The target was a carrier domain-containing protein from Streptomyces, possibly a single domain of it: MNTPEPAPSDTELRSWLRARVAHYAQLDAAAIDTTATLTTYGLDSVYALILCGDIEDHLGLALEPTVAWDHPTIDALAGHLEETLAQTSPSGESR

The starting binder was a nanobody of 122 residues: QVQLQESGGGLVQAGGSLRLSCAASGTTISSNSVGWYRQAPGKERELVAGISKRGRALYADSVKGRFTISRDNAKNTVYLQMNSLKPEDTAVYYCAVATSLYELFGGGPDYWGQGTQVTVSS

Predicted starting complex, target first:
Amino acid sequence: MNTPEPAPSDTELRSWLRARVAHYAQLDAAAIDTTATLTTYGLDSVYALILCGDIEDHLGLALEPTVAWDHPTIDALAGHLEETLAQTSPSGESR
Amino acid sequence: QVQLQESGGGLVQAGGSLRLSCAASGTTISSNSVGWYRQAPGKERELVAGISKRGRALYADSVKGRFTISRDNAKNTVYLQMNSLKPEDTAVYYCAVATSLYELFGGGPDYWGQGTQVTVSS
């Protein structure tokens, strides 16, 4: 059963992002503040690219590699991703 | 099940190039993230390069600009092109697959190859 295009989306996407950041930072997901900058957790430029690639795979998007710098909190990043999904097909395959 | 076979290692002079290959069976490369790792004697195994399912590549700072990861889905193979090799690149190189780039870091890849030796002489 699927809900018709919910952005729960904010909560589910934020939870997914939180889990990724927590794992890299070696923290429990509950310890990750979605309003804090990713650099608060010691994440470097390599991790930013890892996160970008994993988001692309998870959502079926093509993103600028700077996306985690440009939207440097989980909340900002989730908001940007939702806008991007609304503008582009999430299922597009690369050629 | 999933098996990974590295090839292309060897001895090369500093400044030279090698191309490593990782051929997969039991899965498709396009359904996985793939990492190349290296381990020098007495050091921890480190991620050198990774490529996501959709082709996003990442590199360790020490190899950026010199190494390129790529894949050929038709051959079910991932490559690591290593240019401008330095003696500190000497290591056993492993390929590994995981469900995501995230898994390549912490949780560990699901499957590893046997490794191929790269030796860069000065």

The site was largely helical. Target residues Val46 and Ile50 formed a hydrophobic patch beneath the binder's CDR3 loop, which also reached target His23 and Asp54, while the basic CDR2 loop faced target Glu56 and Asp57. Numbering is sequential along each chain and follows no antibody scheme. All structures and outcomes were computed, so experiments might tell a different story.

The first round put tyrosine in place of binder Phe105 and gave a better predicted binder. The ring still lay against target Val46 and Ile50 and now also reached Tyr47, suggesting that the hydroxyl usefully extended it toward the edge of the patch. This design became the running best.

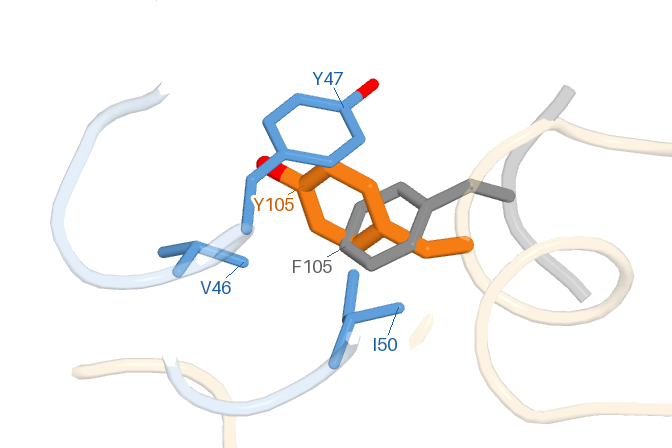
Tyrosine (orange) in place of Phe105 (gray, overlaid on the new pose), with target Val46, Tyr47 and Ile50 in blue. The close-ups each come from a single predicted structure, whose polar contacts are dashed; only those that persist from model to model count as bonds in the text.

Glutamate in place of Ser52, proline in place of Leu58 and phenylalanine in place of Tyr105 were together predicted to be strongly deleterious. The binder could not be placed reliably on the target. Since the starting design had accommodated Phe105, suspicion fell on the other replacements, which added negative charge near target Asp57 and constrained the backbone.

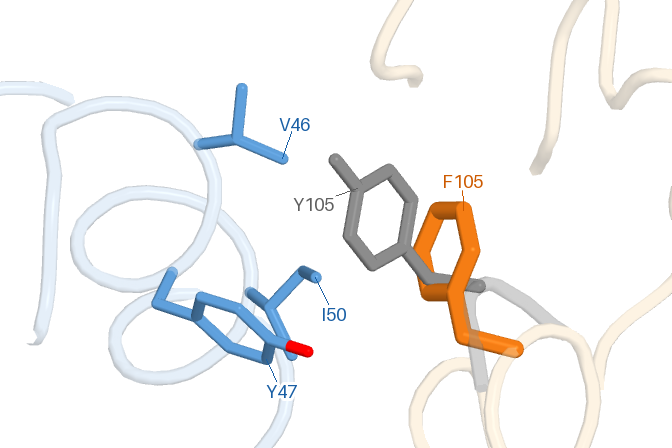
Phenylalanine in place of Tyr105, overlaid on the earlier pose beside target Val46, Tyr47 and Ile50.

Round three combined tyrosine in place of Asn32, arginine in place of Lys53, methionine in place of Arg56 and valine in place of Tyr105, yielding a much poorer predicted binder. Arg53 gained a salt bridge to target Asp57, but Met56 lost the salt bridge to target Glu56 and the hydrogen bond to the Leu63 backbone, and Val105 fell short of target Val46. The losses apparently outweighed the gain.

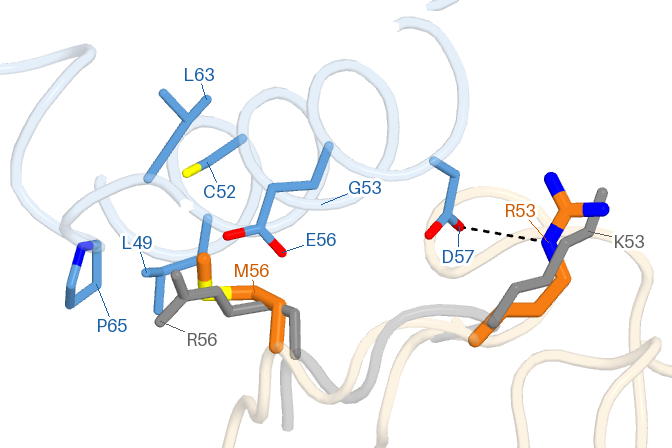
Methionine in place of Arg56 and arginine in place of Lys53, with target Glu56, Asp57 and Leu63.

Serine in place of Thr28, isoleucine in place of Ser31, arginine in place of Lys53 and arginine in place of Gly106 were jointly expected to help. Arg53 added a salt bridge to target Asp57 and a hydrogen bond to its backbone. Arg106 rested against and hydrogen-bonded to target Tyr47, where glycine had made no lasting contact. Positions 28 and 31 stayed unengaged, making the arginines the likelier contributors, though neither was tested alone. All four replacements were carried forward.

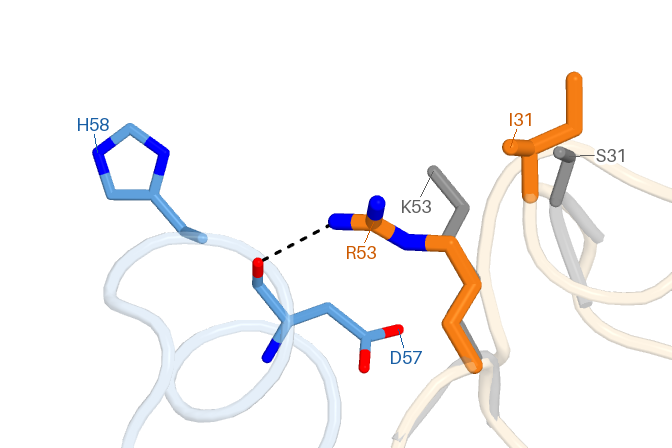
Arginine in place of Lys53 and isoleucine in place of Ser31, with target Asp57 and His58.

In round five, asparagine in place of Arg56 was expected to hurt badly. Arginine had lain along target Leu49, Gly53 and Pro65 while pairing with Glu56 and bonding to the Leu63 backbone. Asparagine only grazed this surface, which implied that the position needed arginine's reach, its charge or both.

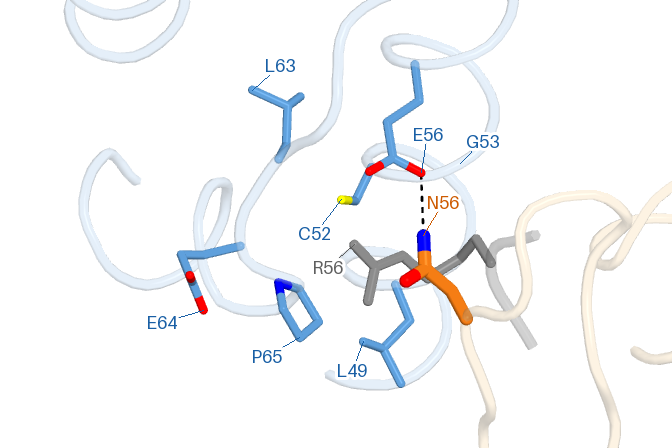
Asparagine in place of Arg56, with target Cys52, Gly53, Glu56 and Leu63.

Alanine in place of Val34, glycine in place of Arg54 and methionine in place of Arg56 produced a far poorer predicted binder. Gly54 gave up hydrogen bonds to target Asp57, Gly60 and Leu61. Met56 kept nonpolar contact with target Leu49 and Pro65 but could not supply arginine's polar bonds. Position 34 lay outside the interface.

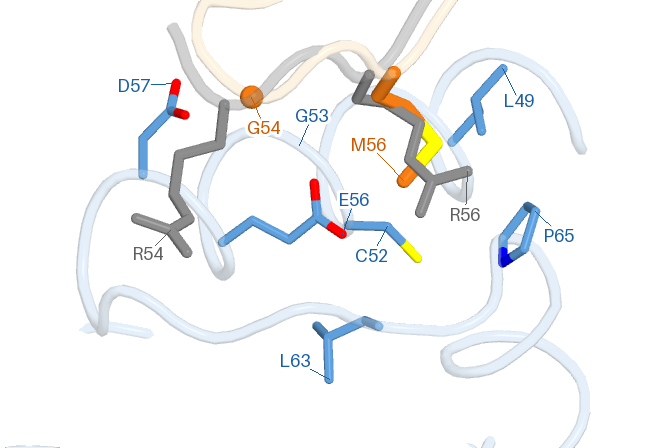
Methionine in place of Arg56 and glycine in place of Arg54, with target Leu49, Glu56, Asp57 and Pro65.

The seventh round introduced arginine in place of Ser33, phenylalanine in place of Arg54, aspartate in place of Arg56 and histidine in place of Tyr105, a set predicted to be highly deleterious. No dependable complex emerged. Repulsion between the new aspartate and target Glu56 was one plausible cause among several.

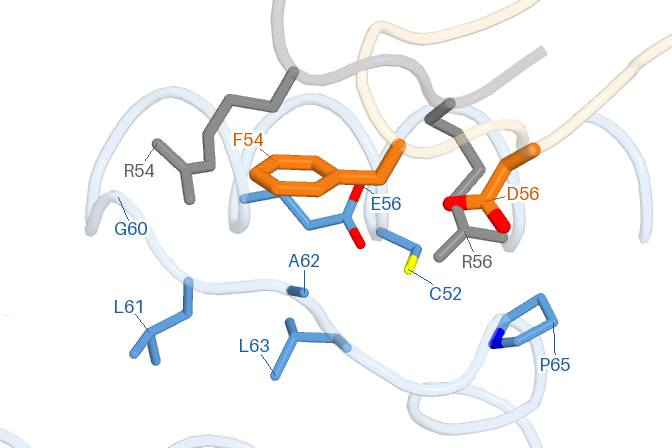
Aspartate in place of Arg56 and phenylalanine in place of Arg54, with target Glu56, Gly60 and Leu63.

Asparagine in place of Arg54, tried alone, gave a poorer predicted binder. It hydrogen-bonded to target Asp57 but lost arginine's bonds to the backbone of target Gly60 and Leu61, and binder Arg53 lost the bond from its own backbone to Asp57. The longer side chain seemed better able to reach the loop beyond the target helix.

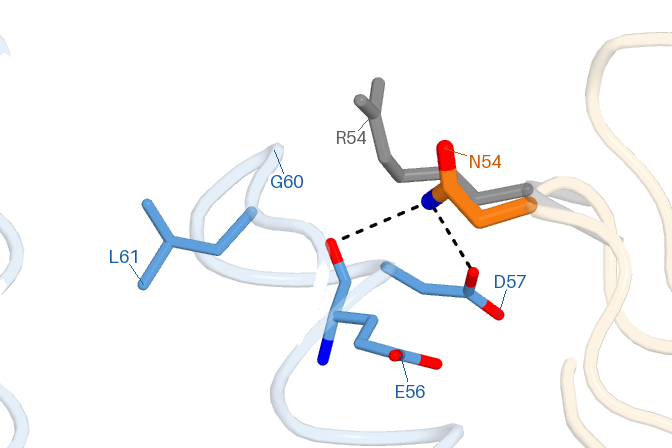
Asparagine in place of Arg54, with target Glu56, Asp57, Gly60 and Leu61.

Next came asparagine in place of Ser52, alanine in place of Ser100, phenylalanine in place of Tyr102 and proline in place of Tyr105, which were expected to hurt greatly. The binding orientation became uncertain, so contacts could not identify the cause. Proline removed the ring that had covered target Val46, Tyr47 and Ile50, and may also have distorted CDR3.

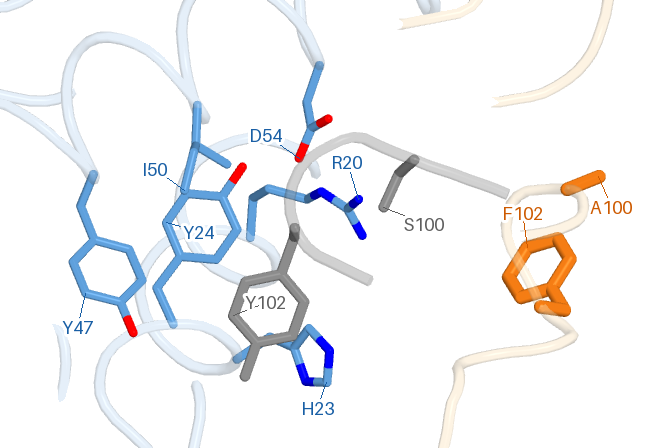
Phenylalanine in place of Tyr102 and alanine in place of Ser100, overlaid on the earlier pose near target Arg20, His23 and Tyr24.

With lysine in place of Arg54, histidine in place of Arg56, isoleucine in place of Leu101 and phenylalanine in place of Tyr102, the design was a much poorer predicted binder. It had no trustworthy placement. Although fairly conservative, every replacement altered a contacting residue, hinting that exact shape and hydrogen-bonding geometry mattered.

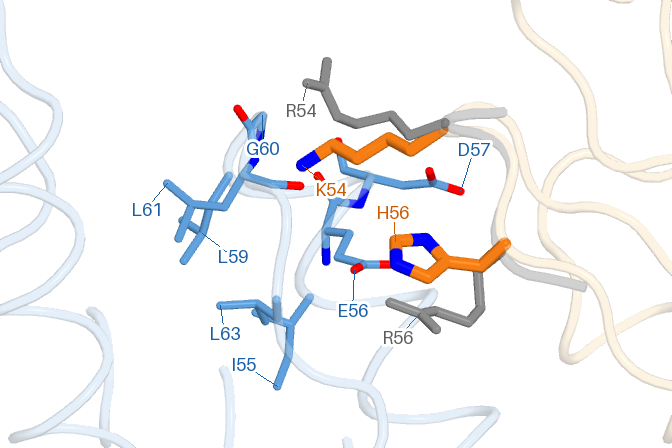
Histidine in place of Arg56 and lysine in place of Arg54, overlaid on the earlier pose near target Glu56, Asp57 and Gly60.

In round eleven, lysine in place of Leu58 was predicted to be strongly deleterious. Leucine had only brushed target Leu49 and Ile50, yet the variant found no convincing fit. A charge beside those hydrophobic side chains was probably costly.

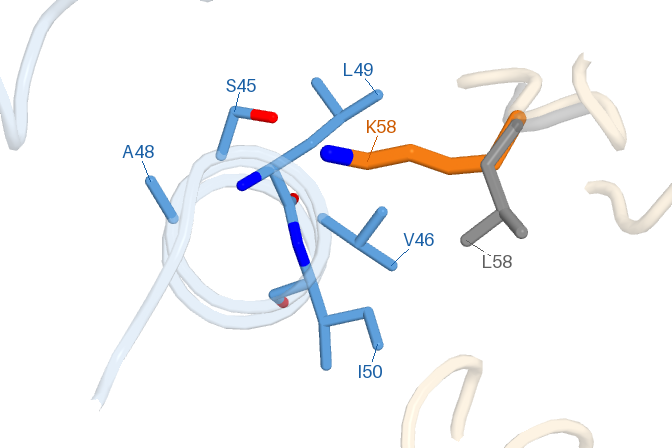
Lysine in place of Leu58, overlaid on the earlier pose beside target Val46, Leu49 and Ile50.

Threonine in place of Ser28, glycine in place of Arg54, leucine in place of Arg56 and serine in place of Gly108 made a far poorer predicted binder. Gly54 no longer engaged the target, and Leu56 touched target Cys52 and Pro65 without any polar bond. As positions 28 and 108 made no lasting contact, the CDR2 losses were the likelier explanation.

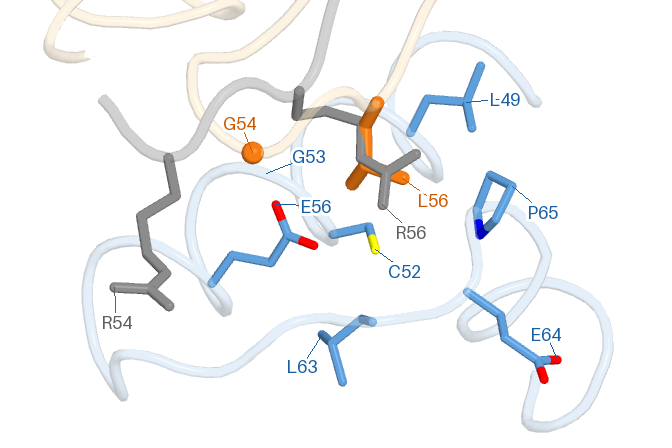
Leucine in place of Arg56 and glycine in place of Arg54, with target Cys52, Glu56 and Pro65.

Lysine in place of Ser52 was expected to hurt severely. Serine had made only glancing contact with target Asp57, and with lysine the complex could not be modelled reliably. Positive charge was evidently not welcome everywhere near the acidic stretch, perhaps because a long side chain here disturbed the seating of CDR2.

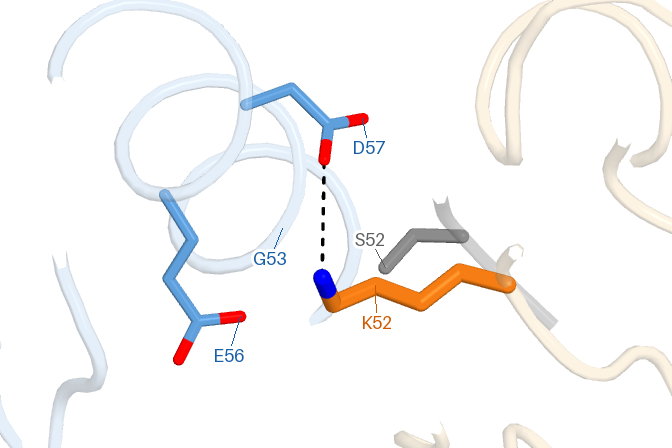
Lysine in place of Ser52, with target Gly53, Glu56 and Asp57.

Round fourteen brought threonine in place of Ser28, isoleucine in place of Arg56, serine in place of Thr99 and serine in place of Gly108, and was predicted to be highly deleterious. Ile56 sat against target Leu49, Cys52, Glu56 and Pro65, but the salt bridge and the bond to Leu63 were gone. Binder Arg53 and Arg54 also lost hydrogen bonds to target Asp57, as though the loop had loosened.

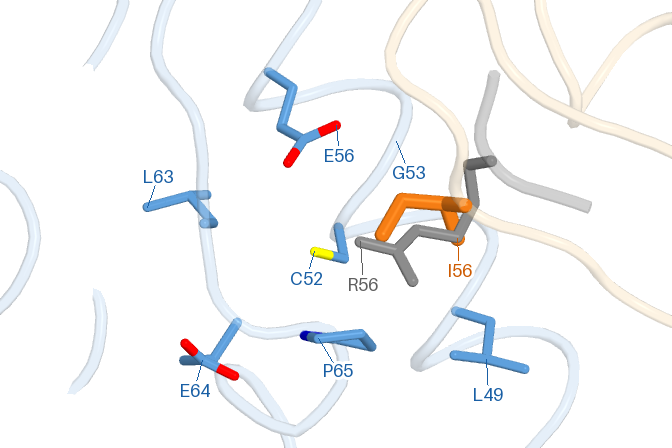
Isoleucine in place of Arg56, with target Leu49, Cys52, Glu56 and Pro65.

Tyrosine in place of Asn32, serine in place of Thr99 and glutamine in place of Tyr102 were predicted to be beneficial relative to the running best, still that of round four. Tyr102 had leaned on target His23, Tyr24 and Tyr47. Gln102 hydrogen-bonded to target His23, Tyr47 and the Arg20 backbone, kept contact with Tyr24, and bonded through its own backbone to Asp54. Binder Ser100 also gained a hydrogen bond to target Arg20, although Arg54 lost one to target Gly60. An amide that both donates and accepts hydrogen bonds plausibly suited these partners, but indirect effects from positions 32 and 99 could not be excluded. All three replacements entered the running best.

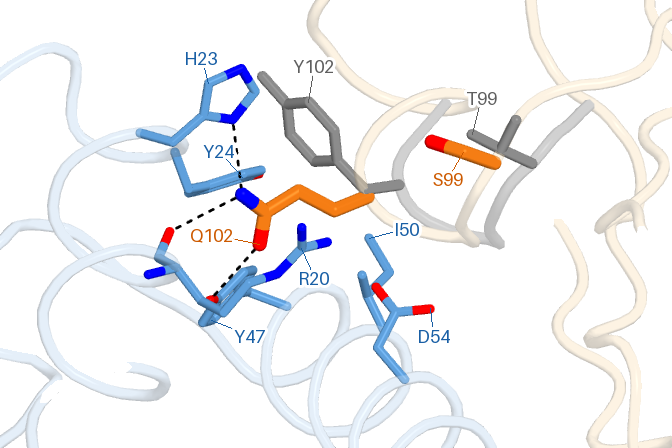
Glutamine in place of Tyr102 and serine in place of Thr99, with target Arg20, His23, Tyr24 and Tyr47.

Serine in place of Leu101 gave a poorer predicted binder. The backbone hydrogen bond to target Asp54 survived, but nonpolar contact with target Ile50 and Gly53 disappeared. A new salt bridge between binder Glu103 and target Arg20 apparently did not compensate.

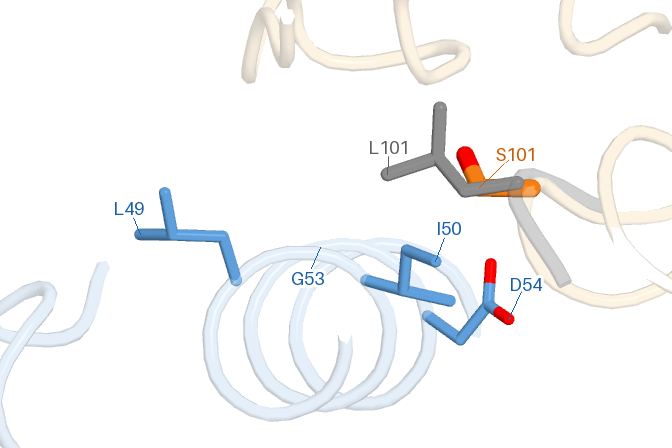
Serine in place of Leu101, with target Ile50, Gly53 and Asp54.

Asparagine in place of Ser52, alanine in place of Ser100, valine in place of Leu101 and methionine in place of Gln102 were together expected to hurt greatly. Asn52 gained hydrogen bonds to target Gly53, Glu56 and Asp57, but Ala100 lost the bond to target Arg20, and Val101 no longer reached target Gly53. Met102 occupied glutamine's site without its side-chain hydrogen bonds. Loss of this polar network may have dominated, though no replacement was isolated.

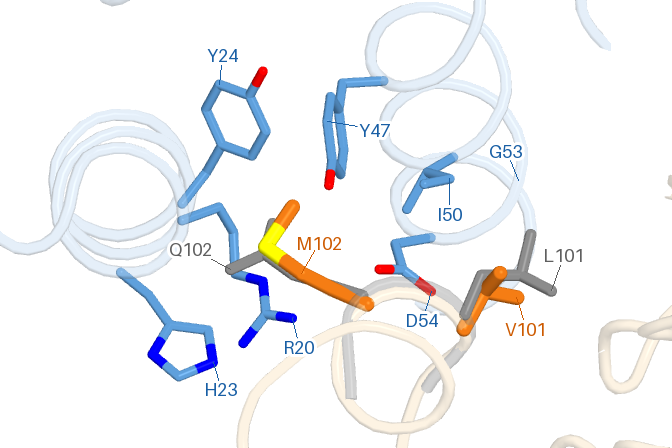
Methionine in place of Gln102 and valine in place of Leu101, with target Arg20, His23, Tyr24 and Ile50.

The best design overall came from round fifteen and was a far better predicted binder than the start, with a confidently modelled interface: QVQLQESGGGLVQAGGSLRLSCAASGTSISIYSVGWYRQAPGKERELVAGISRRGRALYADSVKGRFTISRDNAKNTVYLQMNSLKPEDTAVYYCAVASSLQELYRGGPDYWGQGTQVTVSS

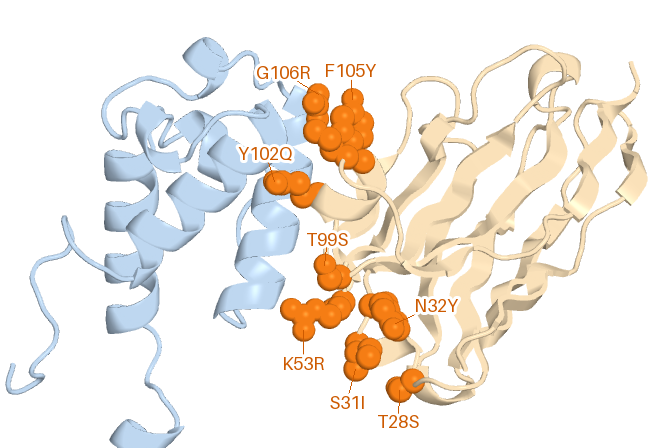
The final complex, with the target in pale blue, the binder in pale orange and side chains differing from the start as orange spheres.

Taken together, the predictions favored arginines in CDR2 facing the target's acidic stretch. The evidence was clearest for binder Arg56, which joined target Glu56 to the Leu63 backbone, and every design lacking it fared far worse. Arg54 was preferred to asparagine, while Arg53, paired with target Asp57, was supported only in combination. Over the hydrophobic patch, the predictions favored leucine at binder position 101 and tyrosine at 105. Near target Arg20, His23, Tyr24 and Tyr47, they favored hydrogen-bonding side chains, namely binder Ser100, Gln102 and Arg106, again on grouped evidence. They argued against short or nonpolar substitutes for Arg54 and Arg56, lysine in place of the small Ser52 or the hydrophobic Leu58, and a small polar residue in place of Leu101.